# Fitting an antibody Fv to a glutaredoxin surface

The binder covers the end of a helix on glutaredoxin from Bacillota, along with the loop that follows it, a neighbouring hydrophobic patch and some charged strand residues. It is an antibody Fv that starts out touching this surface through its heavy chain. All structures and binding outcomes here come from computation, and none has been measured.

Target sequence: MLKVYGTKICPDCIACEASFKKYGIGYEFVNIFATMPDFKEFLRLRDASPAFAHAKEQGSAGIPACVKEDGEIFTDWEGFLKDQGLEPIWPEAADQAKAEIAAQCDLRQHNC

Starting Fv: VH: QVQLVQSGAEVKKPGASVKVSCKAFGYTFTDYAMHWVRQAPGQGLEWVGWIATINGITRYAQKFQGRVTMTRDTSISTAYMELSRLRSDDTAVYYCARLPPSYLGHAFAYWGQGTMVTVSS VL: DIQMTQSPSSVSASVGDRVTIACQASQSIYNRLNWYQQRPGKAPQLLIYKASNLASGVPSRFSGSGSGTDFTLTINSLQPEDFATYYCQQDLSSIYTFGGGTKLEIK

Here is the predicted structure of the unmutated complex.
């Protein structure tokens, strides 16, 4: 069973959950916005693992972050599916989440 | 290093079934789909289908739909292809094959040694 | 399905020769074309992926070119180990298809 760290407002997280549900891939979702312990747990993972090196260089959170039972971490959830021959699912809710983030960025005069 | 080791040659009569195995070494079996490709004697290569090893979802070439069943056993890192209602024109070498990471494309980078299946009356 | 047509079906050549093999797709496949070498009694081996990229360990005398529908595999300065059958394959469609093969024989 995978453990997926993310948020309910991140477009990639929404698409990742939709895809894993569609394909019957077992996972537990950890909403890092739900509690401070969950947020701190994610920060400890992000600080300790080389899996987040690219995210840190890009200034991104590195979510969704997927943790396998053996402790291996990956952030490329689309590549994980494609390596299985499965196409990622991008539901309308994920597209709506992208539009909402873009609108918030415009209100802040591109101070995103 | 990635290695795919297949079961031995099989001789079958028309109407029978055959089940070929492919054991994976050198990588996490459940990270990649397993593909099957066959080659009749003196002929070209023909894609049969794939199985997603993480969940068992399959896709088959139309020609084999209804006669092929692909399964896997993740506890022993082994994929299987079963072909039923065998005909003489199913005589071929059957290969398992794996793709590289998907960002490198969908070429068949790793191949098993092949399993000869002979269907004769 | 995307049909792949190889030509010629066979070619005779000598060690040191330059050989070209053609592959044509029934519709544009962009650069999604792979080449394989198969020696008698052996499994195929990947030579070239994405039309022009050499796979790991493949000698530089092999090269691939083309895009869209027309592709070529070139072998410069043919060696004894290069006498084999060569296949192209498209991977744009999840219904993967191969060319019919080109057998390269010693003259």
């Amino acid at each position: 069973m995978l453990k997926v760290y993310g948020t309910k407002i991140c477009p990639d997280c929404i698409a990742c959950e939709a895809s894993f549900k569609k394909y019957g891939i077992g996972y537990e979702f950890v909403n890092i916005f739900a509690t401070m312990p969950d947020f701190k747990e994610f920060l400890r993972l992000r600080d300790a693992s080389p899996a987040f090196a690219h995210a840190k260089e890009q200034g991104s959170a590195g979510i969704p972050a997927c943790v396998k039972e053996d402790g291996e971490i990956f952030t490329d959830w689309e590549g994980f599916l494609k390596d299985q021959g499965l196409e990622p699912i991008w539901p309308e809710a994920a597209d709506q989440a992208k539009a909402e983030i873009a609108a918030q960025c415009d209100l802040r005069q591109h101070n995103c | 290093q990635v290695q795919l080791v297949q079961s031995g040659a099989e001789v079958k009569k028309p109407g029978a079934s055959v089940k070929v195995s492919c054991k994976a070494f050198g990588y996490t079996f459940t990270d990649y789909a397993m593909h099957w490709v066959r080659q009749a004697p003196g002929q070209g290569l023909e894609w049969v289908g794939w199985i997603a090893t993480i969940n068992g979802i399959t896709r088959y070439a139309q020609k084999f739909q209804g006669r092929v069943t692909m399964t896997r056993d993740t506890s022993i890192s082994t994929a299987y292809m079963e072909l039923s209602r065998l005909r003489s024109d199913d005589t071929a070498v059957y290969y398992c094959a794996r793709l590289p990471p998907s960002y490198l494309g969908h070429a068949f980078a790793y191949w098993g040694q092949g399993t000869m299946v002979t269907v004769s009356s | 399905d995307i049909q792949m047509t190889q030509s010629p079906s066979s070619v005779s050549a000598s060690v040191g020769d330059r050989v070209t093999i053609a592959c044509q797709a029934s519709q544009s496949i962009y650069n999604r074309l792979n080449w394989y070498q198969q020696r008698p009694g052996k499994a195929p081996q990947l030579l070239i992926y994405k039309a022009s990229n050499l796979a790991s360990g493949v000698p530089s005398r092999f090269s691939g070119s083309g895009s869209g529908t027309d592709f070529t595999l070139t072998i410069n300065s043919l060696q004894p180990e290069d006498f084999a059958t060569y296949y192209c394959q498209q991977d744009l469609s999840s219904i993967y298809t191969f060319g019919g093969g080109t057998k390269l024989e010693i003259k």

Numbering runs sequentially along each chain, not by an antibody scheme. Binder residues are labelled heavy or light, and unlabelled residues belong to the target. Each round is compared with the baseline, meaning the best design so far, and its substitutions carry forward only if they beat it.

## CDR-H1, CDR-H2 and their neighbours

Round 1 combines heavy T28S and N55P. Heavy Thr28 has no lasting target contact, while heavy Asn55 hydrogen bonds to the backbone of Tyr23. The pair is predicted to improve binding and becomes the baseline. Heavy Pro55 now rests against Ile25, and heavy Ser28 and heavy Thr30 gain hydrogen bonds to Lys68, although heavy Ile54 loses its packing against Gln84. The gain could come from the nonpolar contact, the bonds to lysine, or both.

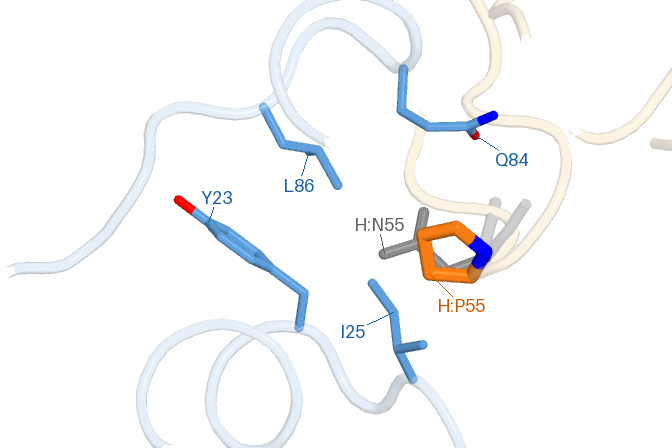
Heavy N55P beside Tyr23 and Ile25, with the old side chain gray, the new one orange and target residues blue. Each close-up shows one of several predicted models, with close polar atoms joined by dashes; a bond that most other predictions lack is treated as absent in the text.

Round 2 tries heavy T30D and I54M. Heavy Thr30 hydrogen bonds to Lys68, heavy Ile54 lies against Ile25 and Phe80, and both bond to Gln84 through their backbones. This is expected to hurt considerably. The backbone bonds and Phe80 packing survive, but these positions lose touch with Lys68 and Ile25. Either loss could be responsible, and the aspartate forms no salt bridge despite the nearby lysine.

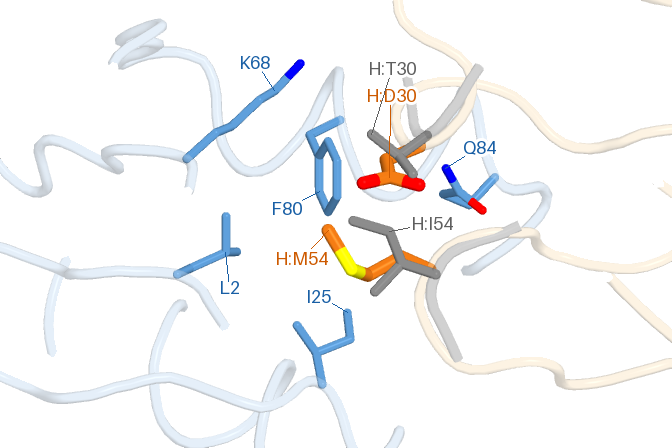
Heavy I54M and T30D with Ile25, Lys68, Phe80 and Gln84.

In round 3, heavy A52Q replaces an alanine nestled against Gln84. Binding is predicted to be severely impaired, and the Fv can no longer be placed reliably. Probably the helix end sits too close to admit a longer side chain.

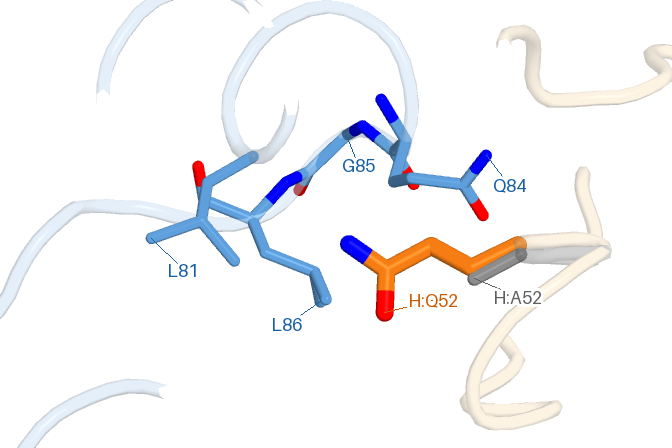
Heavy A52Q overlaid on the earlier pose, near Gln84, Gly85 and Leu86.

Round 4 pairs heavy Y32G with heavy I57K. The tyrosine leans on Asp83, and the isoleucine on Tyr23 and Leu86. Together they are expected to hurt badly, leaving no trustworthy complex to inspect. Glycine removes a broad packing surface and lysine brings charge to a hydrophobic patch, so either is a plausible cause.

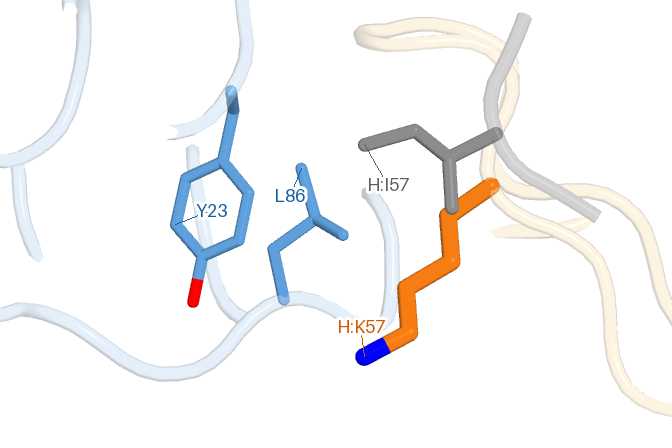
Heavy I57K placed on the earlier pose, beside Tyr23 and Leu86.

Round 5 makes heavy P55N and Y103K, changing the proline against Ile25 and a CDR-H3 tyrosine with no stable contact. The combination is predicted to impair binding. Heavy Asn55 recovers its bond to the Tyr23 backbone and heavy Lys103 only grazes Asp76. Heavy Ile54 packs against Gln84 again, while heavy Ser28 and heavy Thr30 release Lys68. This mirror image of round 1 suggests that proline influences how both loops sit, though neither round isolates it.

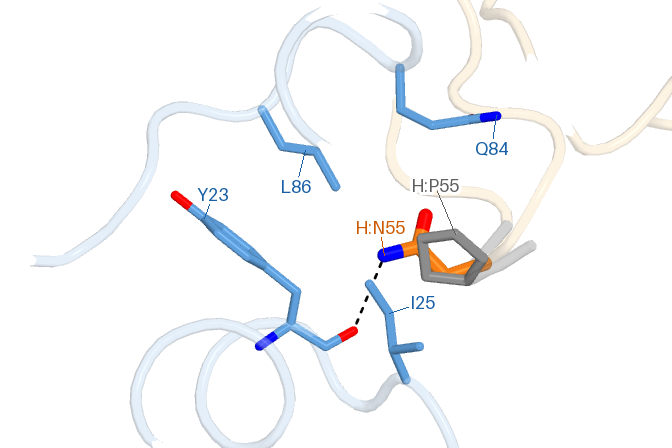
Heavy P55N with Tyr23, Ile25, Gln84 and Leu86.

## The helix end and the hydrophobic patch

Round 6 is heavy S102I. This serine touches Lys82 and hydrogen bonds to Asp83 through both backbone and side chain. Isoleucine is expected to hurt greatly, and no dependable pose emerges. It has no hydroxyl to offer the aspartate, and its branched bulk may crowd the helix.

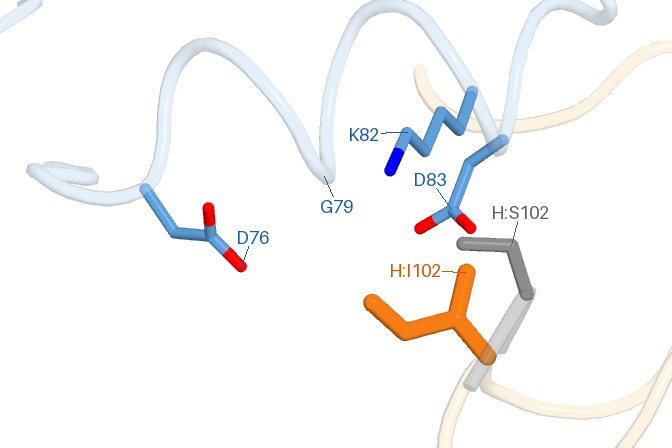
Heavy S102I superimposed on the earlier pose, near Gly79, Lys82 and Asp83.

Heavy I54E, in round 7, changes the isoleucine that contacts Ile25 and Phe80 and bonds to Gln84 through its backbone. The prediction is sharply impaired binding, with the docking left uncertain. A likely reason is the cost of stripping water from a carboxylate to set it among nonpolar side chains.

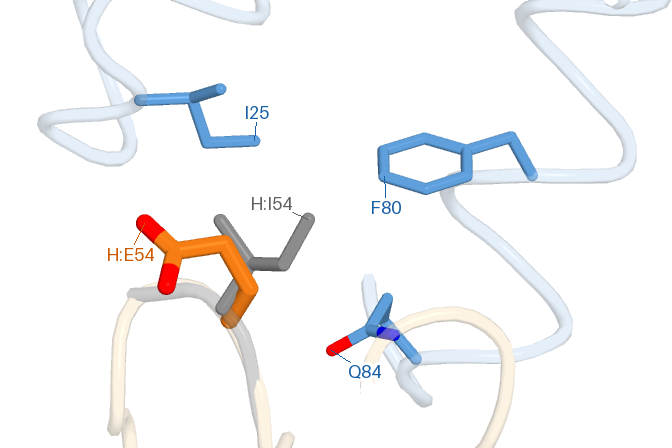
Heavy I54E overlaid on the earlier pose, with Ile25, Phe80 and Gln84.

Round 8 returns to the alanine against Gln84 with heavy A52H. Histidine is expected to hurt severely and gives no reliable placement. With a flexible amide and an aromatic ring faring alike, size is the simplest explanation.

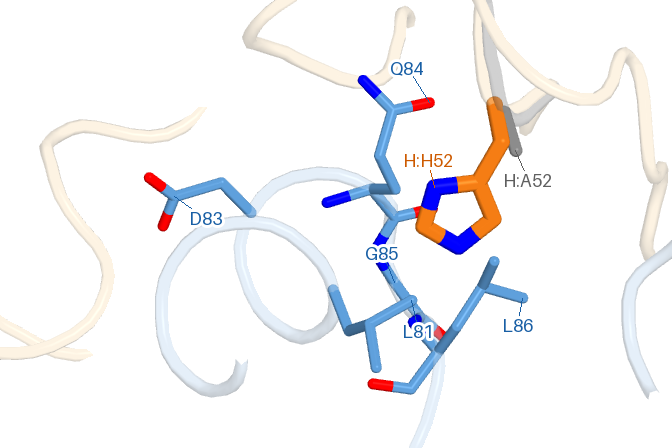
Heavy A52H set on the earlier pose, among Leu81, Gln84, Gly85 and Leu86.

Round 9 combines heavy P55F, at the Ile25 contact, with heavy S102Q, at the Lys82 and Asp83 contact. These are predicted to impair binding heavily, and the resulting geometry is too uncertain to read. Both side chains grow and the proline's backbone restraint disappears, so crowding or a changed loop shape may be involved.

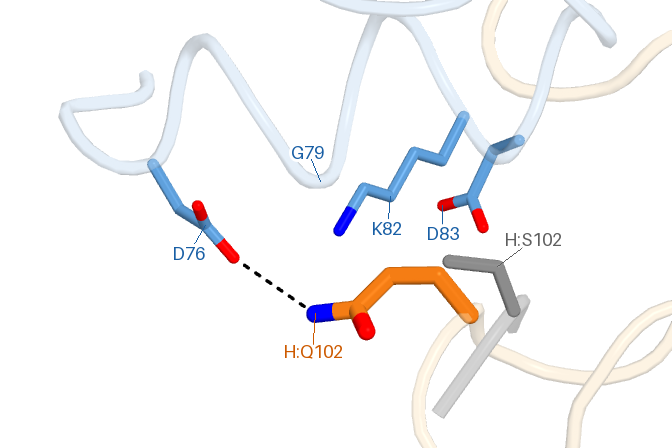
Heavy S102Q with Asp76, Gly79, Lys82 and Asp83.

## The light chain and the polar contacts

Round 10 introduces light Y30R at a CDR-L1 tyrosine that has no persistent target contact. It is expected to help, and joins the baseline. The arginine has no persistent partner either, so the contacts do not explain the gain.

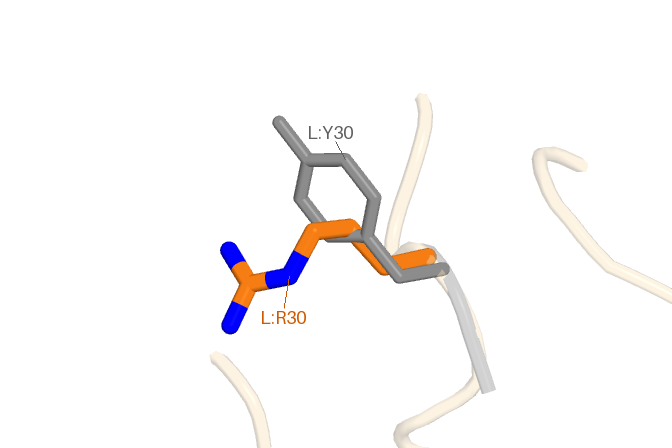
Light Y30R, with no target residue near enough to draw.

In round 11, heavy S102G removes the side chain that meets Lys82 and Asp83. This is predicted to impair binding substantially. Glycine keeps the backbone bond to Asp83 but loses the side-chain bond and the Lys82 packing. Since shrinking is costly here, as enlarging is in round 6, the site probably wants a compact hydroxyl.

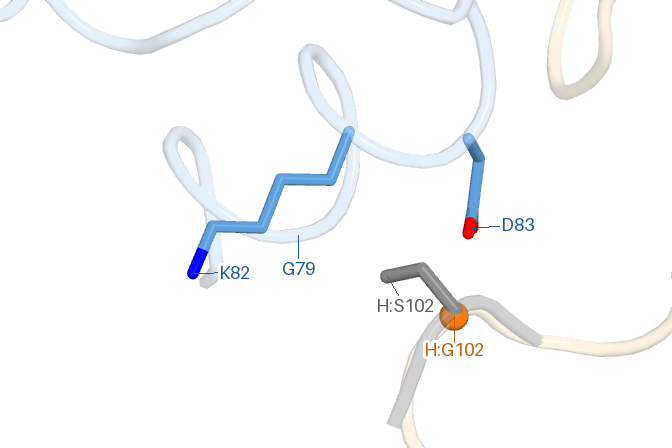
Heavy S102G beside Gly79, Lys82 and Asp83.

Round 12 tests heavy D31E. The aspartate forms a salt bridge with Lys68 but also sits near the similarly charged Glu72. Adding a methylene is expected to hurt a great deal, and no convincing pose results. The longer acid may fit Lys68 poorly or push its charge toward Glu72.

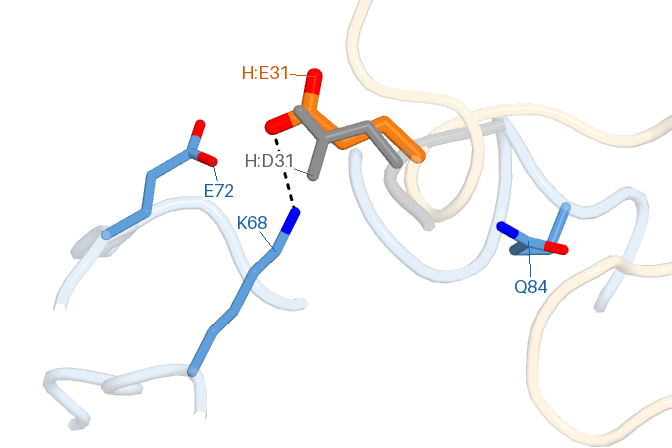
Heavy D31E with Lys68, Glu72 and Gln84.

Round 13 applies heavy T30Q to the threonine that bonds to Lys68 and, through its backbone, to Gln84. Glutamine is predicted to impair binding. The backbone bond stays and heavy Ile54 regains its packing against Gln84, but the Lys68 bond goes. Heavy Ser28 also loses the bonds it makes to Lys68 and Glu72 in this baseline. The short threonine seems to support a shared polar network, which fits round 2 as well.

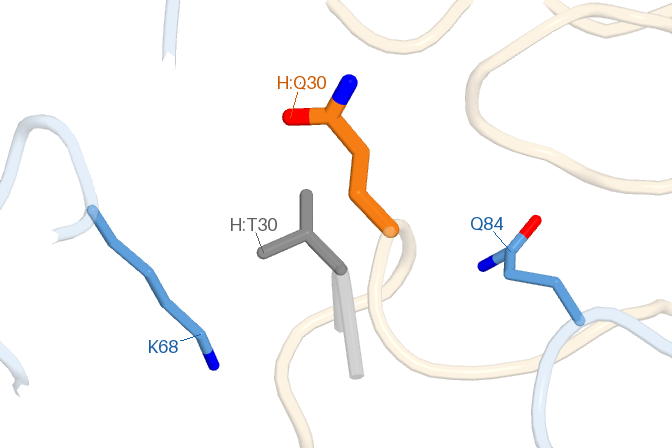
Heavy T30Q near Lys68 and Gln84.

## Around Gln84 and the charged rim

Round 14 joins heavy T53P to light I95Y. The threonine hydrogen bonds to Gln84 by backbone and side chain, whereas the isoleucine makes no steady contact. The pair is expected to hurt markedly, with no credible pose. Proline lacks both a hydroxyl and a backbone NH, making it the likelier cause, but the light substitution cannot be excluded.

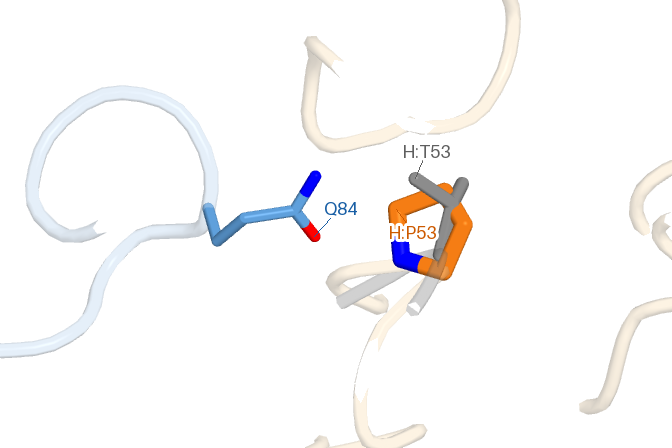
Heavy T53P overlaid on the earlier pose, next to Gln84.

Round 15 brings heavy A33R and T53S. The alanine shares a backbone-to-backbone hydrogen bond with Asp83 and touches Gln84, the threonine's bonding partner. Greatly impaired binding is predicted, and the Fv's position becomes unclear. Arginine may be too large for such a close approach, although serine's missing methyl could also matter.

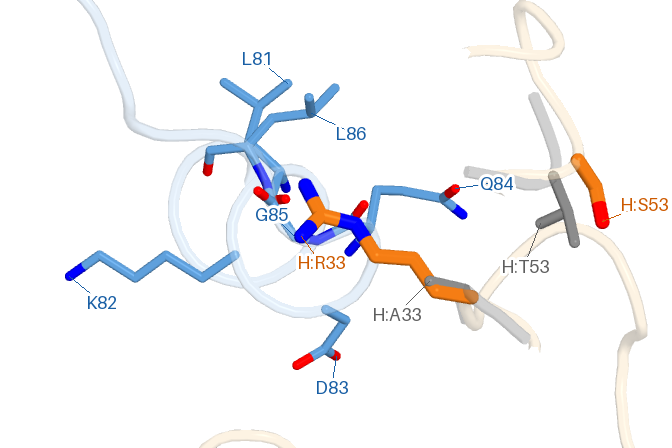
Heavy A33R and T53S placed on the earlier pose, near Lys82, Asp83 and Gln84.

Round 16 makes heavy S28T and P101Y. The serine bonds to Lys68 and Glu72, and the proline just brushes Asp83. These substitutions are expected to hurt severely, and no reliable contacts can be read. Because the starting design docks with heavy Thr28, suspicion falls more on the tyrosine, which might reshape CDR-H3 next to heavy Ser102.

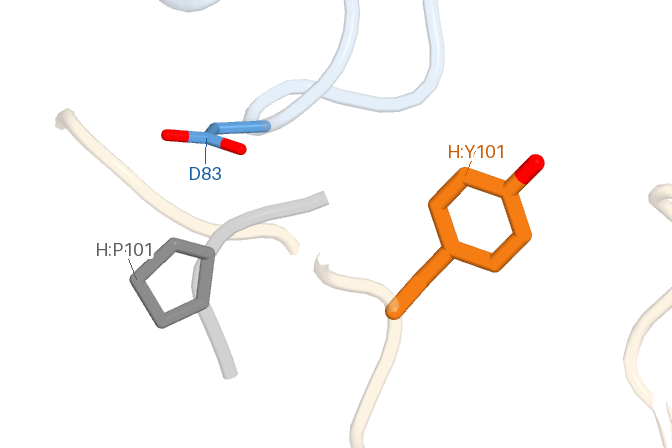
Heavy P101Y superimposed on the earlier pose, beside Asp83.

Round 17 is heavy D31S, at the aspartate that pairs with Lys68 close to Glu72. Serine is predicted to improve binding and is kept. A hydrogen bond to Lys68 replaces the salt bridge, and heavy Pro55 gains packing against Tyr23. A short neutral group probably holds the lysine without repelling Glu72, consistent with the longer acid's result in round 12.

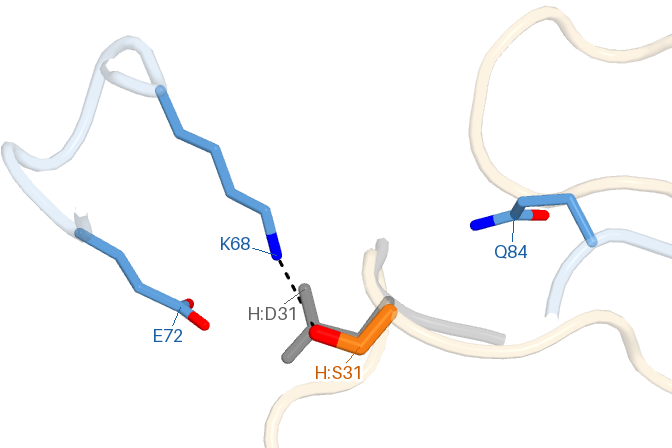
Heavy D31S with Lys68, Glu72 and Gln84.

## The whole interface

The best design carries heavy T28S, D31S and N55P plus light Y30R. It is predicted to bind far better than the start, with a confidently modelled interface.

Final Fv: VH: QVQLVQSGAEVKKPGASVKVSCKAFGYSFTSYAMHWVRQAPGQGLEWVGWIATIPGITRYAQKFQGRVTMTRDTSISTAYMELSRLRSDDTAVYYCARLPPSYLGHAFAYWGQGTMVTVSS VL: DIQMTQSPSSVSASVGDRVTIACQASQSIRNRLNWYQQRPGKAPQLLIYKASNLASGVPSRFSGSGSGTDFTLTINSLQPEDFATYYCQQDLSSIYTFGGGTKLEIK

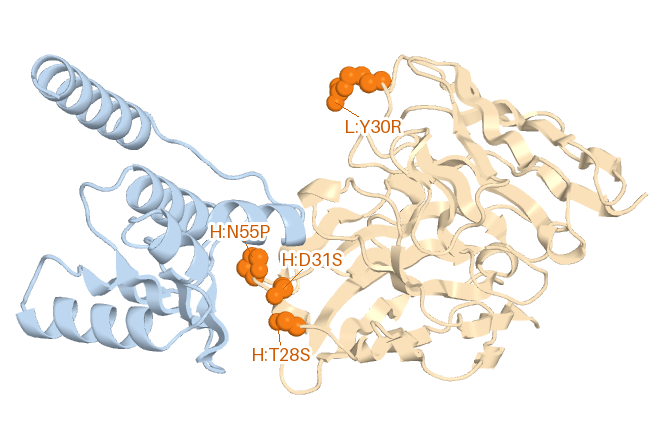
The final complex, with the target pale blue, the binder pale orange and side chains that differ from the start as orange spheres.

At the helix end, the predictions favor small residues closely fitted around Asp83 and Gln84. Heavy Ala33 and heavy Ala52 appear to allow the approach, heavy Thr53 and heavy Ser102 supply hydroxyls, and heavy Tyr32 and heavy Trp50 add aromatic packing against Asp83 and Gly85.

Over Tyr23, Ile25, Phe80 and Leu86, they favor nonpolar side chains: heavy Ile54, heavy Pro55 and heavy Ile57. Facing Lys68 and Glu72, they favor short, neutral hydrogen bonders at heavy positions 28, 30 and 31.

The clearest things to avoid, each predicted from a single substitution, are bulk at heavy 52, an acid at heavy 54, longer side chains at heavy 30 or 31, and loss of the serine at heavy 102. The other preferences rest on paired substitutions or modelled contacts alone, so treat them as less certain.